Student: The target is a nuclear transport factor 2 family protein from Allomuricauda.

Target sequence: MGKIRISKQIILFIGVIAITSCASSTDQKQLDKEMVLQTLKKFDDAVIERDEATLNALTATNLSYGHSSGKIQEKAEFVDDVVNGSFQFVSITNDNQSVNISENVAIVRHILSADATNAGQPAKVHIGIIMVFQLDENDKMVLLARQAYRLPS

Starting minibinder: MEEERKERLIRLLEQLIESDGDKDRIIDQILDVLEEVLEDDDTSDEFYRVAKKLESFLFNAQDYEAVGDPKVVLRRFINKLRGVK

Here is the predicted structure of the unmutated complex.
């Protein structure tokens, strides 16, 4: 009686461990649209406020940040340019926004309209944007890539 | 070398101000000189800061339509480049 019951408990324990191990090893935070839009809002606010700490937290180490001119900035140059550069956003509006999610990656498209200054001169931005967000290895949502492109005249 | 580069930037900025067309070619020439300045380890801190700000102004200007005349800003950069000790 005791030997058989102990053997059944060992088998059940092994089965439970295997099930738990499989479930635990495959669990990852699932990306949804609300997370993406909250991160985008924090990113736009940090750009307007020139918030270096937040910009560093919300961007991937291997960020690729493209301007419509063809210039591409890596993370350090992008953050420095936002914080210390000539261009400053005053307000941002994102229109015609779409969010497409595939596993741990989100692709956002919208039309960016902004009031800004460039070296103190007023500027108005109206440009097409694609942004790629991802969950990093620490389950943090970060911007991996951004490209601006000119809209048709 | 630094003085020569400052003088080249000033001349190109003056050409940009006076140009009625072909501004993109002049801007490309300015950006080429700025690349030399920003990549040279011997560039003084003051010249580096002015050059970095001018580079930022020029490439960001390509992303939007200006609301005013950029000549005021370009003359301010010329004065900064001359400015200084």
């Amino acid at each position: 009686m005791g030997k058989i019951r102990i053997s059944k408990q060992i088998i059940l324990f092994i089965g439970v461990i295997a099930i738990t191990s499989c479930a635990s090893s495959t669990d990852q935070k699932q990306l949804d649209k609300e997370m993406v839009l909250q991160t985008l809002k924090k990113f736009d606010d940090a750009v307007i406020e020139r918030d270096e700490a937040t910009l560093n937290a919300l961007t991937a180490t291997n960020l690729s940040y493209g301007h419509s001119s063809g210039k591409i900035q890596e993370k350090a140059e992008f953050v420095d340019d936002v914080v210390n550069g000539s261009f400053q956003f005053v307000s941002i509006t994102n229109d015609n926004q779409s969010v497409n999610i595939s596993e741990n990656v989100a692709i956002v498209r919208h039309i960016l309209s902004a009031d800004a200054t460039n070296a103190g001169q007023p500027a108005k931005v109206h440009i097409g944007i694609i942004m790629v967000f991802q969950l990093d290895e620490n389950d943090k949502m970060v911007l991996l890539a951004r490209q601006a492109y000119r809209l048709p005249s | 070398m630094e003085e020569e580069r400052k003088e080249r930037l000033i001349r190109l900025l003056e050409q940009l101000i006076e140009s009625d067309g072909d501004k993109d070619r002049i801007i490309d020439q300015i950006l080429d000189v700025l690349e030399e300045v920003l990549e040279d380890d011997d560039t003084s801190d003051e010249f580096y800061r002015v050059a970095k700000k001018l580079e930022s102004f020029l490439f960001n200007a390509q992303d939007y339509e200006a609301v005013g005349d950029p000549k005021v800003v370009l003359r301010r950069f010329i004065n900064k480049l001359r400015g200084v000790k």

All structures here are modeled, so every effect on binding is a prediction rather than a measurement.

What do the binder replacements S56R and N60G do?

Tutor: Predicted binding is weaker, so the start remains the template, the best design so far. In helix 3, binder Ser56 hydrogen-bonds to target Asp81 and Ser86; arginine trades those bonds for a salt bridge with target Asp80. Glycine at 60 gives up most of the packing against target Phe87.

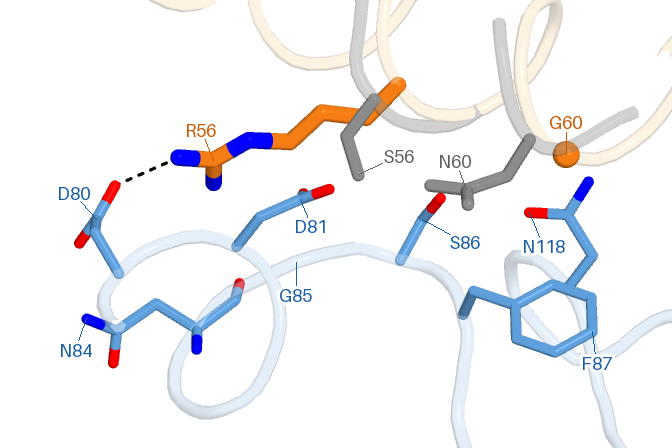
S56R and N60G, with old side chains gray, new ones orange, and target residues including Asp80, Ser86 and Phe87 blue. In every panel, a dashed line is a polar contact in that particular model; the text goes by what most predictions agree on, which may be fewer bonds.

Student: What about F57I, N60D and D69E?

Tutor: That design is far inferior by the score. In the template, binder Phe57 on helix 3 rests against target Asn118 and Ala119, and the loop backbone at binder Asp69 bonds to target Gln121. The variant has no reliable placement, so its contacts cannot explain the drop.

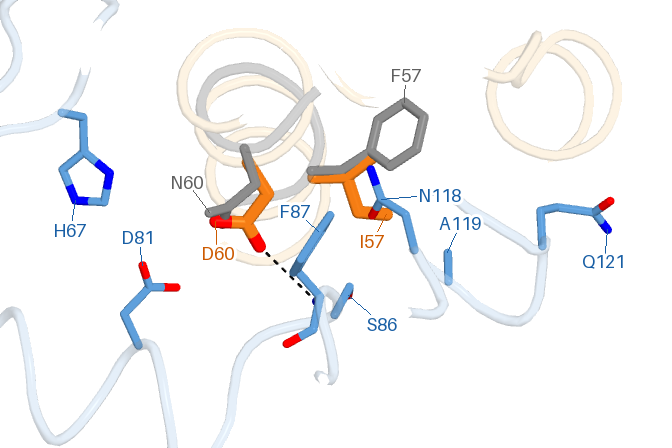
N60D and F57I near target Phe87, Asn118 and Ala119.

Student: And S56Y with F59T?

Tutor: They are expected to hurt greatly, and no dependable complex emerges. Tyrosine may crowd the serine's polar site, while threonine removes the helix 3 ring that lies against target His67 and Lys71.

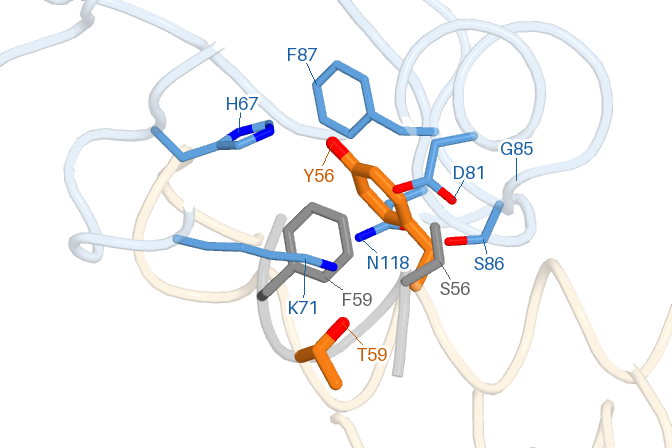
S56Y and F59T beside target His67, Lys71 and Asp81.

Student: How do F59N, A61N and G68A fare?

Tutor: Predicted binding is much weaker, with the binder's position uncertain. The ring at 59 disappears again. Binder Ala61 only grazes target Asn118, while the loop's Gly68 bonds through its backbone to target Gln121. No single replacement can be blamed.

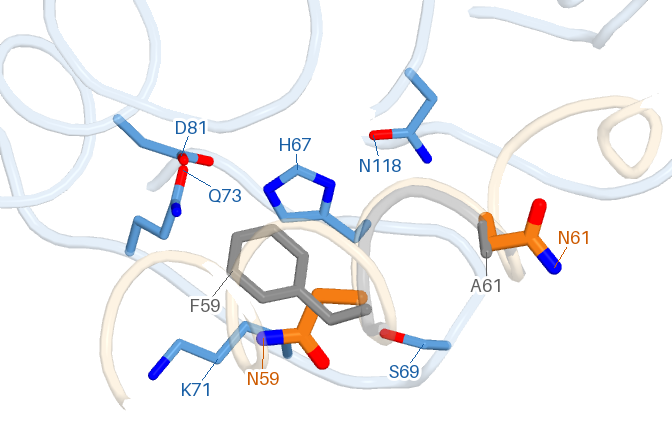
F59N and A61N with target His67, Lys71 and Asn118.

Student: What happens with F59M, E65G and V67I?

Tutor: This is expected to be a much weaker binder. Methionine keeps phenylalanine's partners, but binder loop positions 65 and 67 lose their backbone pairing with target Lys124 and Pro122. Glycine's flexibility may loosen the loop from that strand.

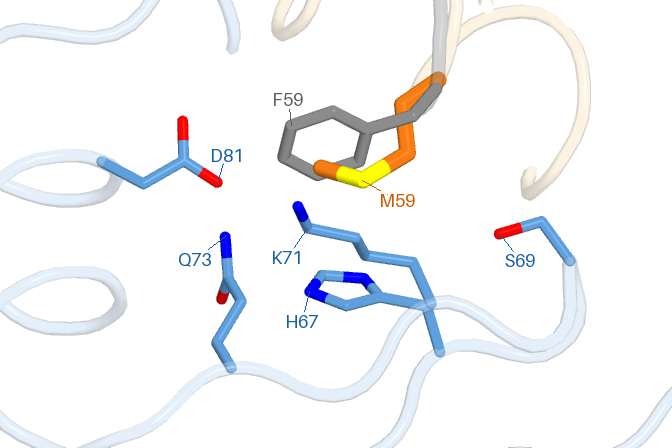
F59M beside target His67 and Lys71.

Student: What of K52H, K53L and V73L?

Tutor: By the score, the design is far inferior. In helix 3, binder Lys52 loses its salt bridge to target Glu77, and Lys53 its hydrogen bond to target Asn84's backbone. Leu73 in helix 4 adds contact with target Ala119, apparently too little to compensate.

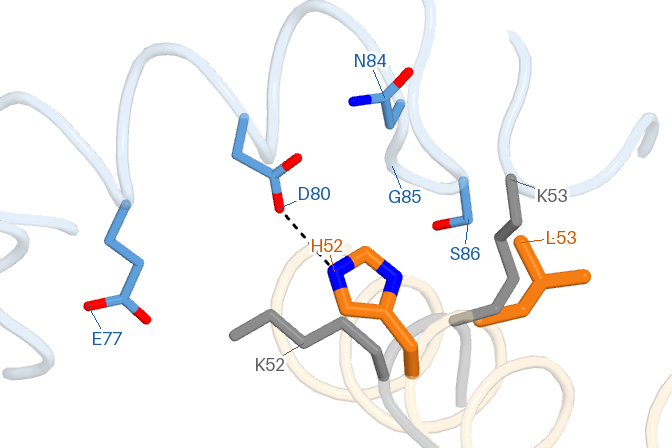
K53L and K52H near target Glu77, Asn84 and Ser86.

Student: And F59H, D63G and V73Q?

Tutor: Together they are expected to hurt. Binder His59 gains a hydrogen bond to target Asp81, and Gln73 reaches target Ala119. However, helix 3 loses the Asp63 side chain, which bonds to target His67 and Ser68; glycine manages only a backbone bond to Ser68.

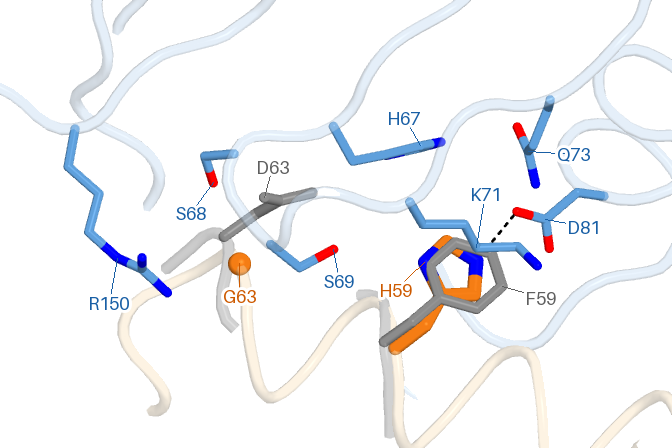
F59H and D63G among target His67, Ser68 and Asp81.

Student: How about E55A and F59W?

Tutor: Predicted binding is stronger, and this becomes the template. In helix 3, alanine removes a salt bridge with target Lys71, but also a negative charge close to target Glu77. Tryptophan lies against Lys71, and binder Lys52 switches from target Glu77 to Asp80. Less repulsion or a broader ring along the lysine could explain the gain.

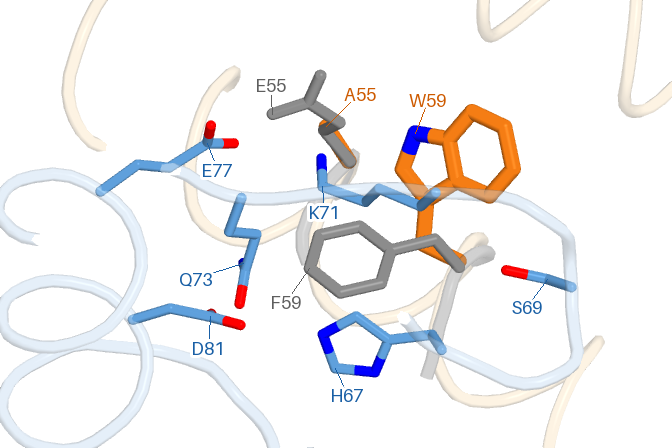
F59W and E55A beside target Lys71 and Glu77.

Student: What do K53Q, F57S and N60I do?

Tutor: They are expected to hurt substantially, leaving no trustworthy binding geometry. Serine cannot plausibly cover target Asn118 and Ala119 as phenylalanine does, and isoleucine's side chain cannot reproduce the template's hydrogen bond from Asn60 to target Ser86.

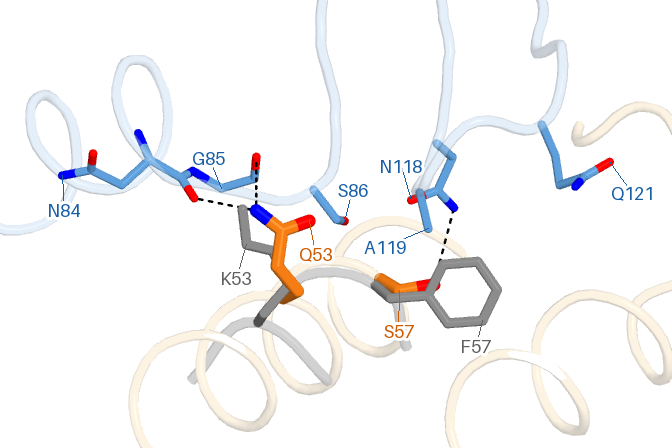
F57S and K53Q near target Asn84, Asn118 and Ala119.

Student: And E3R with G68V?

Tutor: That design is far inferior by the score. Position 3, in helix 1, makes no lasting target contact either way. Valine exchanges glycine's backbone bond to target Gln121 for packing against Gln121 and Pro122. Perhaps the loop needs a backbone shape that glycine adopts more easily.

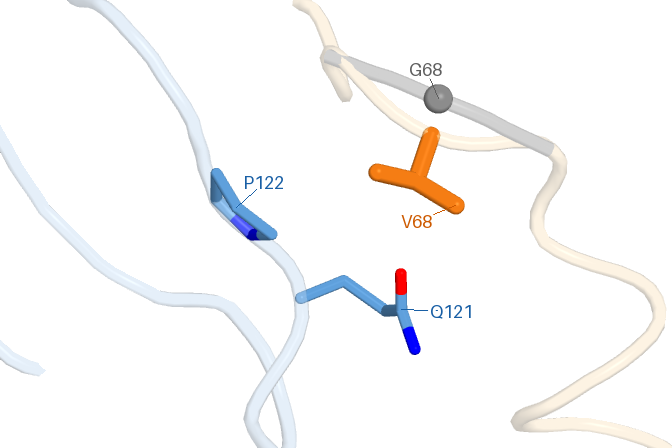
G68V beside target Gln121 and Pro122.

Student: What about N60G, Q62K and A66F?

Tutor: This is expected to be a stronger binder, and it becomes the template. The loop's Ala66 hardly reaches the target, whereas phenylalanine lies against target Asn118 and Gln121, whose flat amides can suit a ring. Binder Lys62 retains helix 3's backbone bond to target Arg150, while Gly60 sheds contacts. The ring is a plausible contributor, though not isolated. N60G also appears in an inferior design, so its own effect is unclear.

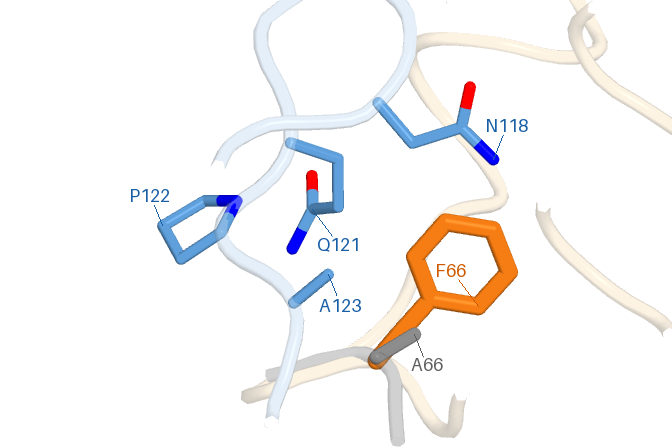
A66F with target Asn118 and Gln121.

Student: How do D63G and F66V compare?

Tutor: Predicted binding is much weaker. Glycine loses aspartate's hydrogen bonds to target His67 and Ser69, and valine touches target Gln121 but no longer Asn118. Both side chains may simply be too short.

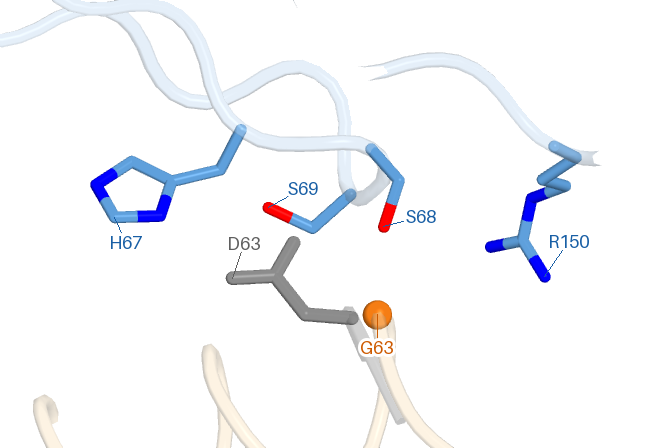
D63G near target His67, Ser68 and Ser69.

Student: And I30A, S44T and V67I?

Tutor: The design is superior by the score, so all three enter the template. Binder positions 30, in helix 2, and 44, in a loop, have no persistent target contact. Binder Ile67 keeps valine's backbone bonds and its packing along target Pro122, Ala123 and Lys124. The contacts do not explain this gain.

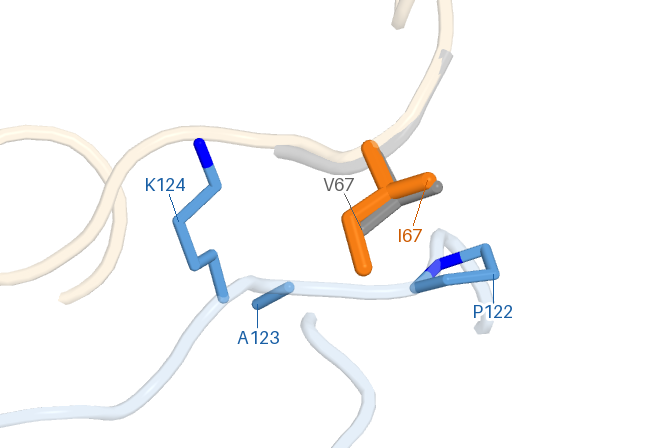
V67I alongside target Pro122, Ala123 and Lys124.

Student: What happens with K53E and W59M?

Tutor: They are expected to hurt considerably. Glutamate loses lysine's hydrogen bonds with target Asn84 and Ser86, and adds negative charge near an acidic target helix. Methionine still meets target Lys71 but misses Ser69, which tryptophan covers in this template.

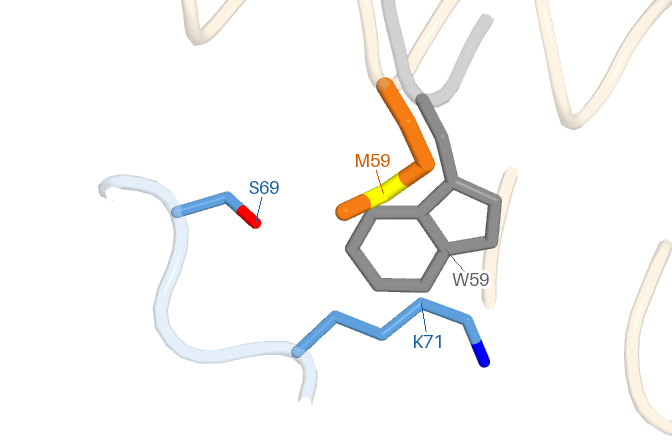
W59M beside target Ser69 and Lys71.

Student: What of S56W and F66P?

Tutor: The result is expected to be a far weaker binder. Tryptophan rests on target Asn84 and Gly85 but loses serine's bond to Asp81, and proline gives up target Asn118. As with arginine and tyrosine, bulk at 56 may suit this site poorly.

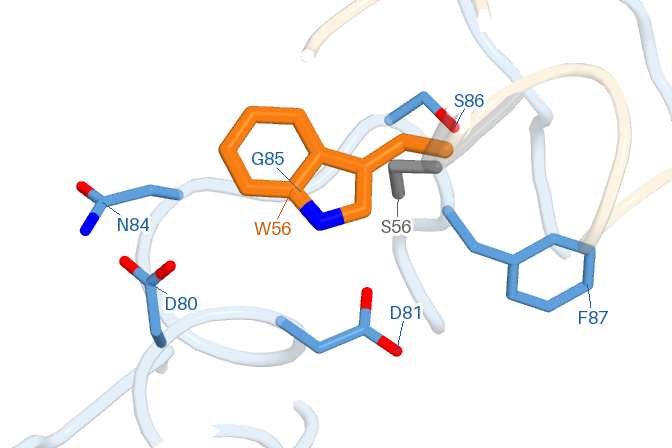
S56W among target Asp81, Asn84, Gly85 and Ser86.

Student: How about F57Y, D63E and Y64M?

Tutor: Predicted binding is far weaker. Binder Tyr57 preserves phenylalanine's contacts. Glu63 still bonds to target His67 but not Ser69, suggesting that length matters as well as charge. In the loop, Met64 keeps target Phe87 but trades the hydrophobic Val125 and Ile127 for Asn118 and Ala123.

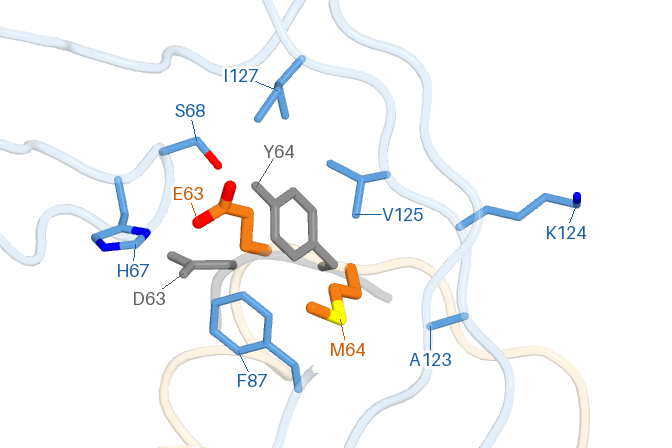
D63E and Y64M near target His67, Phe87, Val125 and Ile127.

Student: And F57D, I67H and V73R?

Tutor: By the score, that design is far inferior, and it cannot be placed with confidence. Three hydrophobic binder side chains turn polar or charged, which may spoil packing along the target stretch from Asn118 to Lys124.

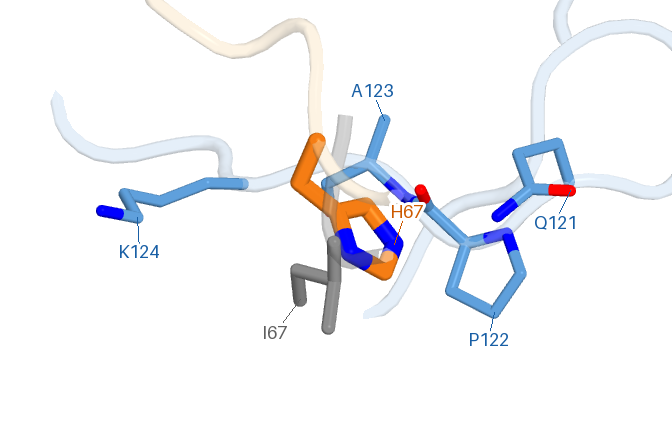
I67H, with the variant laid onto the template's pose, beside target Pro122, Ala123 and Lys124.

Student: What do K53R, S56A and D63S do?

Tutor: They are expected to hurt sharply, and the modeled arrangement is unreliable. Arginine keeps the positive charge, but alanine lacks the hydroxyl that bonds to target Asp81, and serine probably cannot span target His67 and Ser69 as aspartate does.

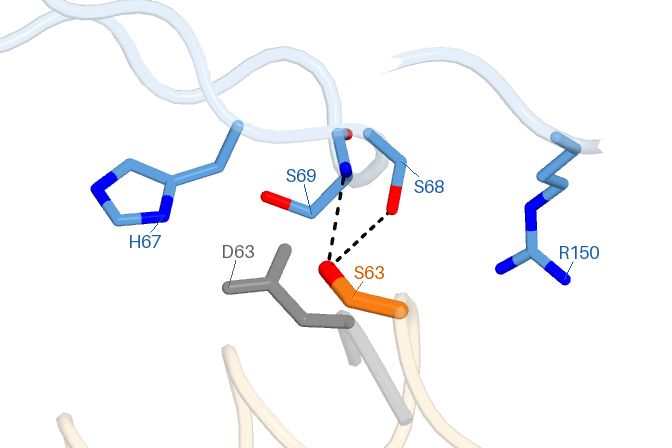
D63S with target His67, Ser68 and Ser69.

Student: And K52R with I67G?

Tutor: Predicted binding is much weaker. Binder Arg52 forms salt bridges with both target Asp80 and Asp81, where lysine reaches only Asp80. Binder Gly67 keeps its backbone pairing with target Pro122 but loses all packing along that strand, which may outweigh the added bridge.

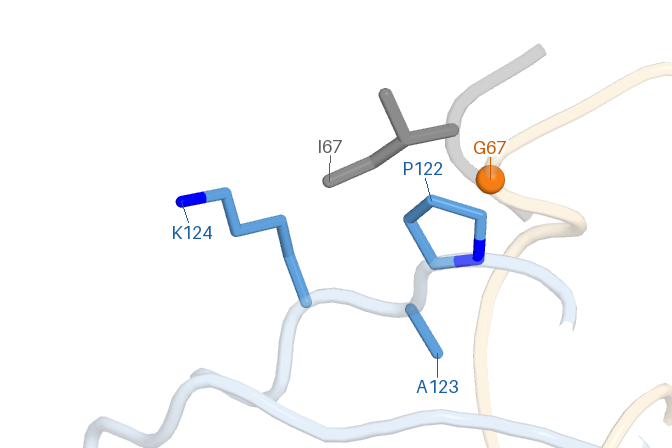
I67G alongside target Pro122, Ala123 and Lys124.

Student: Which design is best overall?

Tutor: The template carrying I30A, S44T, E55A, F59W, N60G, Q62K, A66F and V67I. It is far superior to the start by the score, and its interface is predicted with confidence.

Final sequence: MEEERKERLIRLLEQLIESDGDKDRIIDQALDVLEEVLEDDDTTDEFYRVAKKLASFLWGAKDYEFIGDPKVVLRRFINKLRGVK

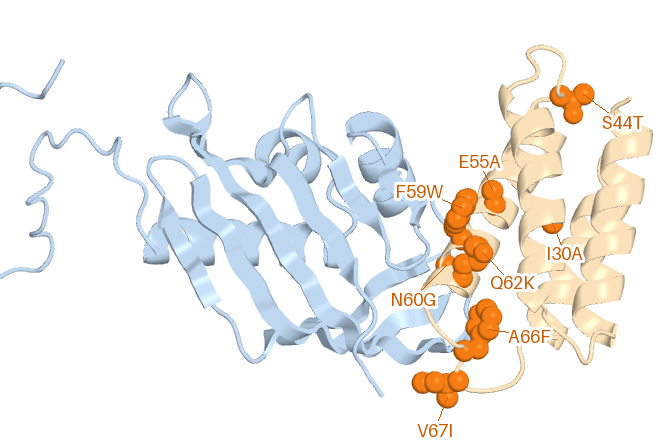
The final complex, with the target pale blue, the binder pale orange and side chains that differ from the start as orange spheres.

Student: What does this target want from a binder?

Tutor: Replacements come in groups here, so individual preferences are inferences. On binder helix 3, the predictions favor lysines at 52 and 53 facing target Asp80 and Asn84, a small hydroxyl at 56 for target Asp81, and aspartate at 63 for target His67 and Ser69. They also favor rings: Phe57 against target Asn118 and Ala119, and Trp59 against target Lys71.

In the binder loop, they favor Tyr64 on target Phe87, Val125 and Ile127, Phe66 on target Asn118 and Gln121, a branched hydrophobic residue at 67 and glycine at 68, with the backbone at 65 and 67 paired to the target strand.

They disfavor designs with acidic side chains facing the target's acidic helix, bulk at 56, a changed side chain at 63, lost aromatic rings, or glycine at 65 or 67.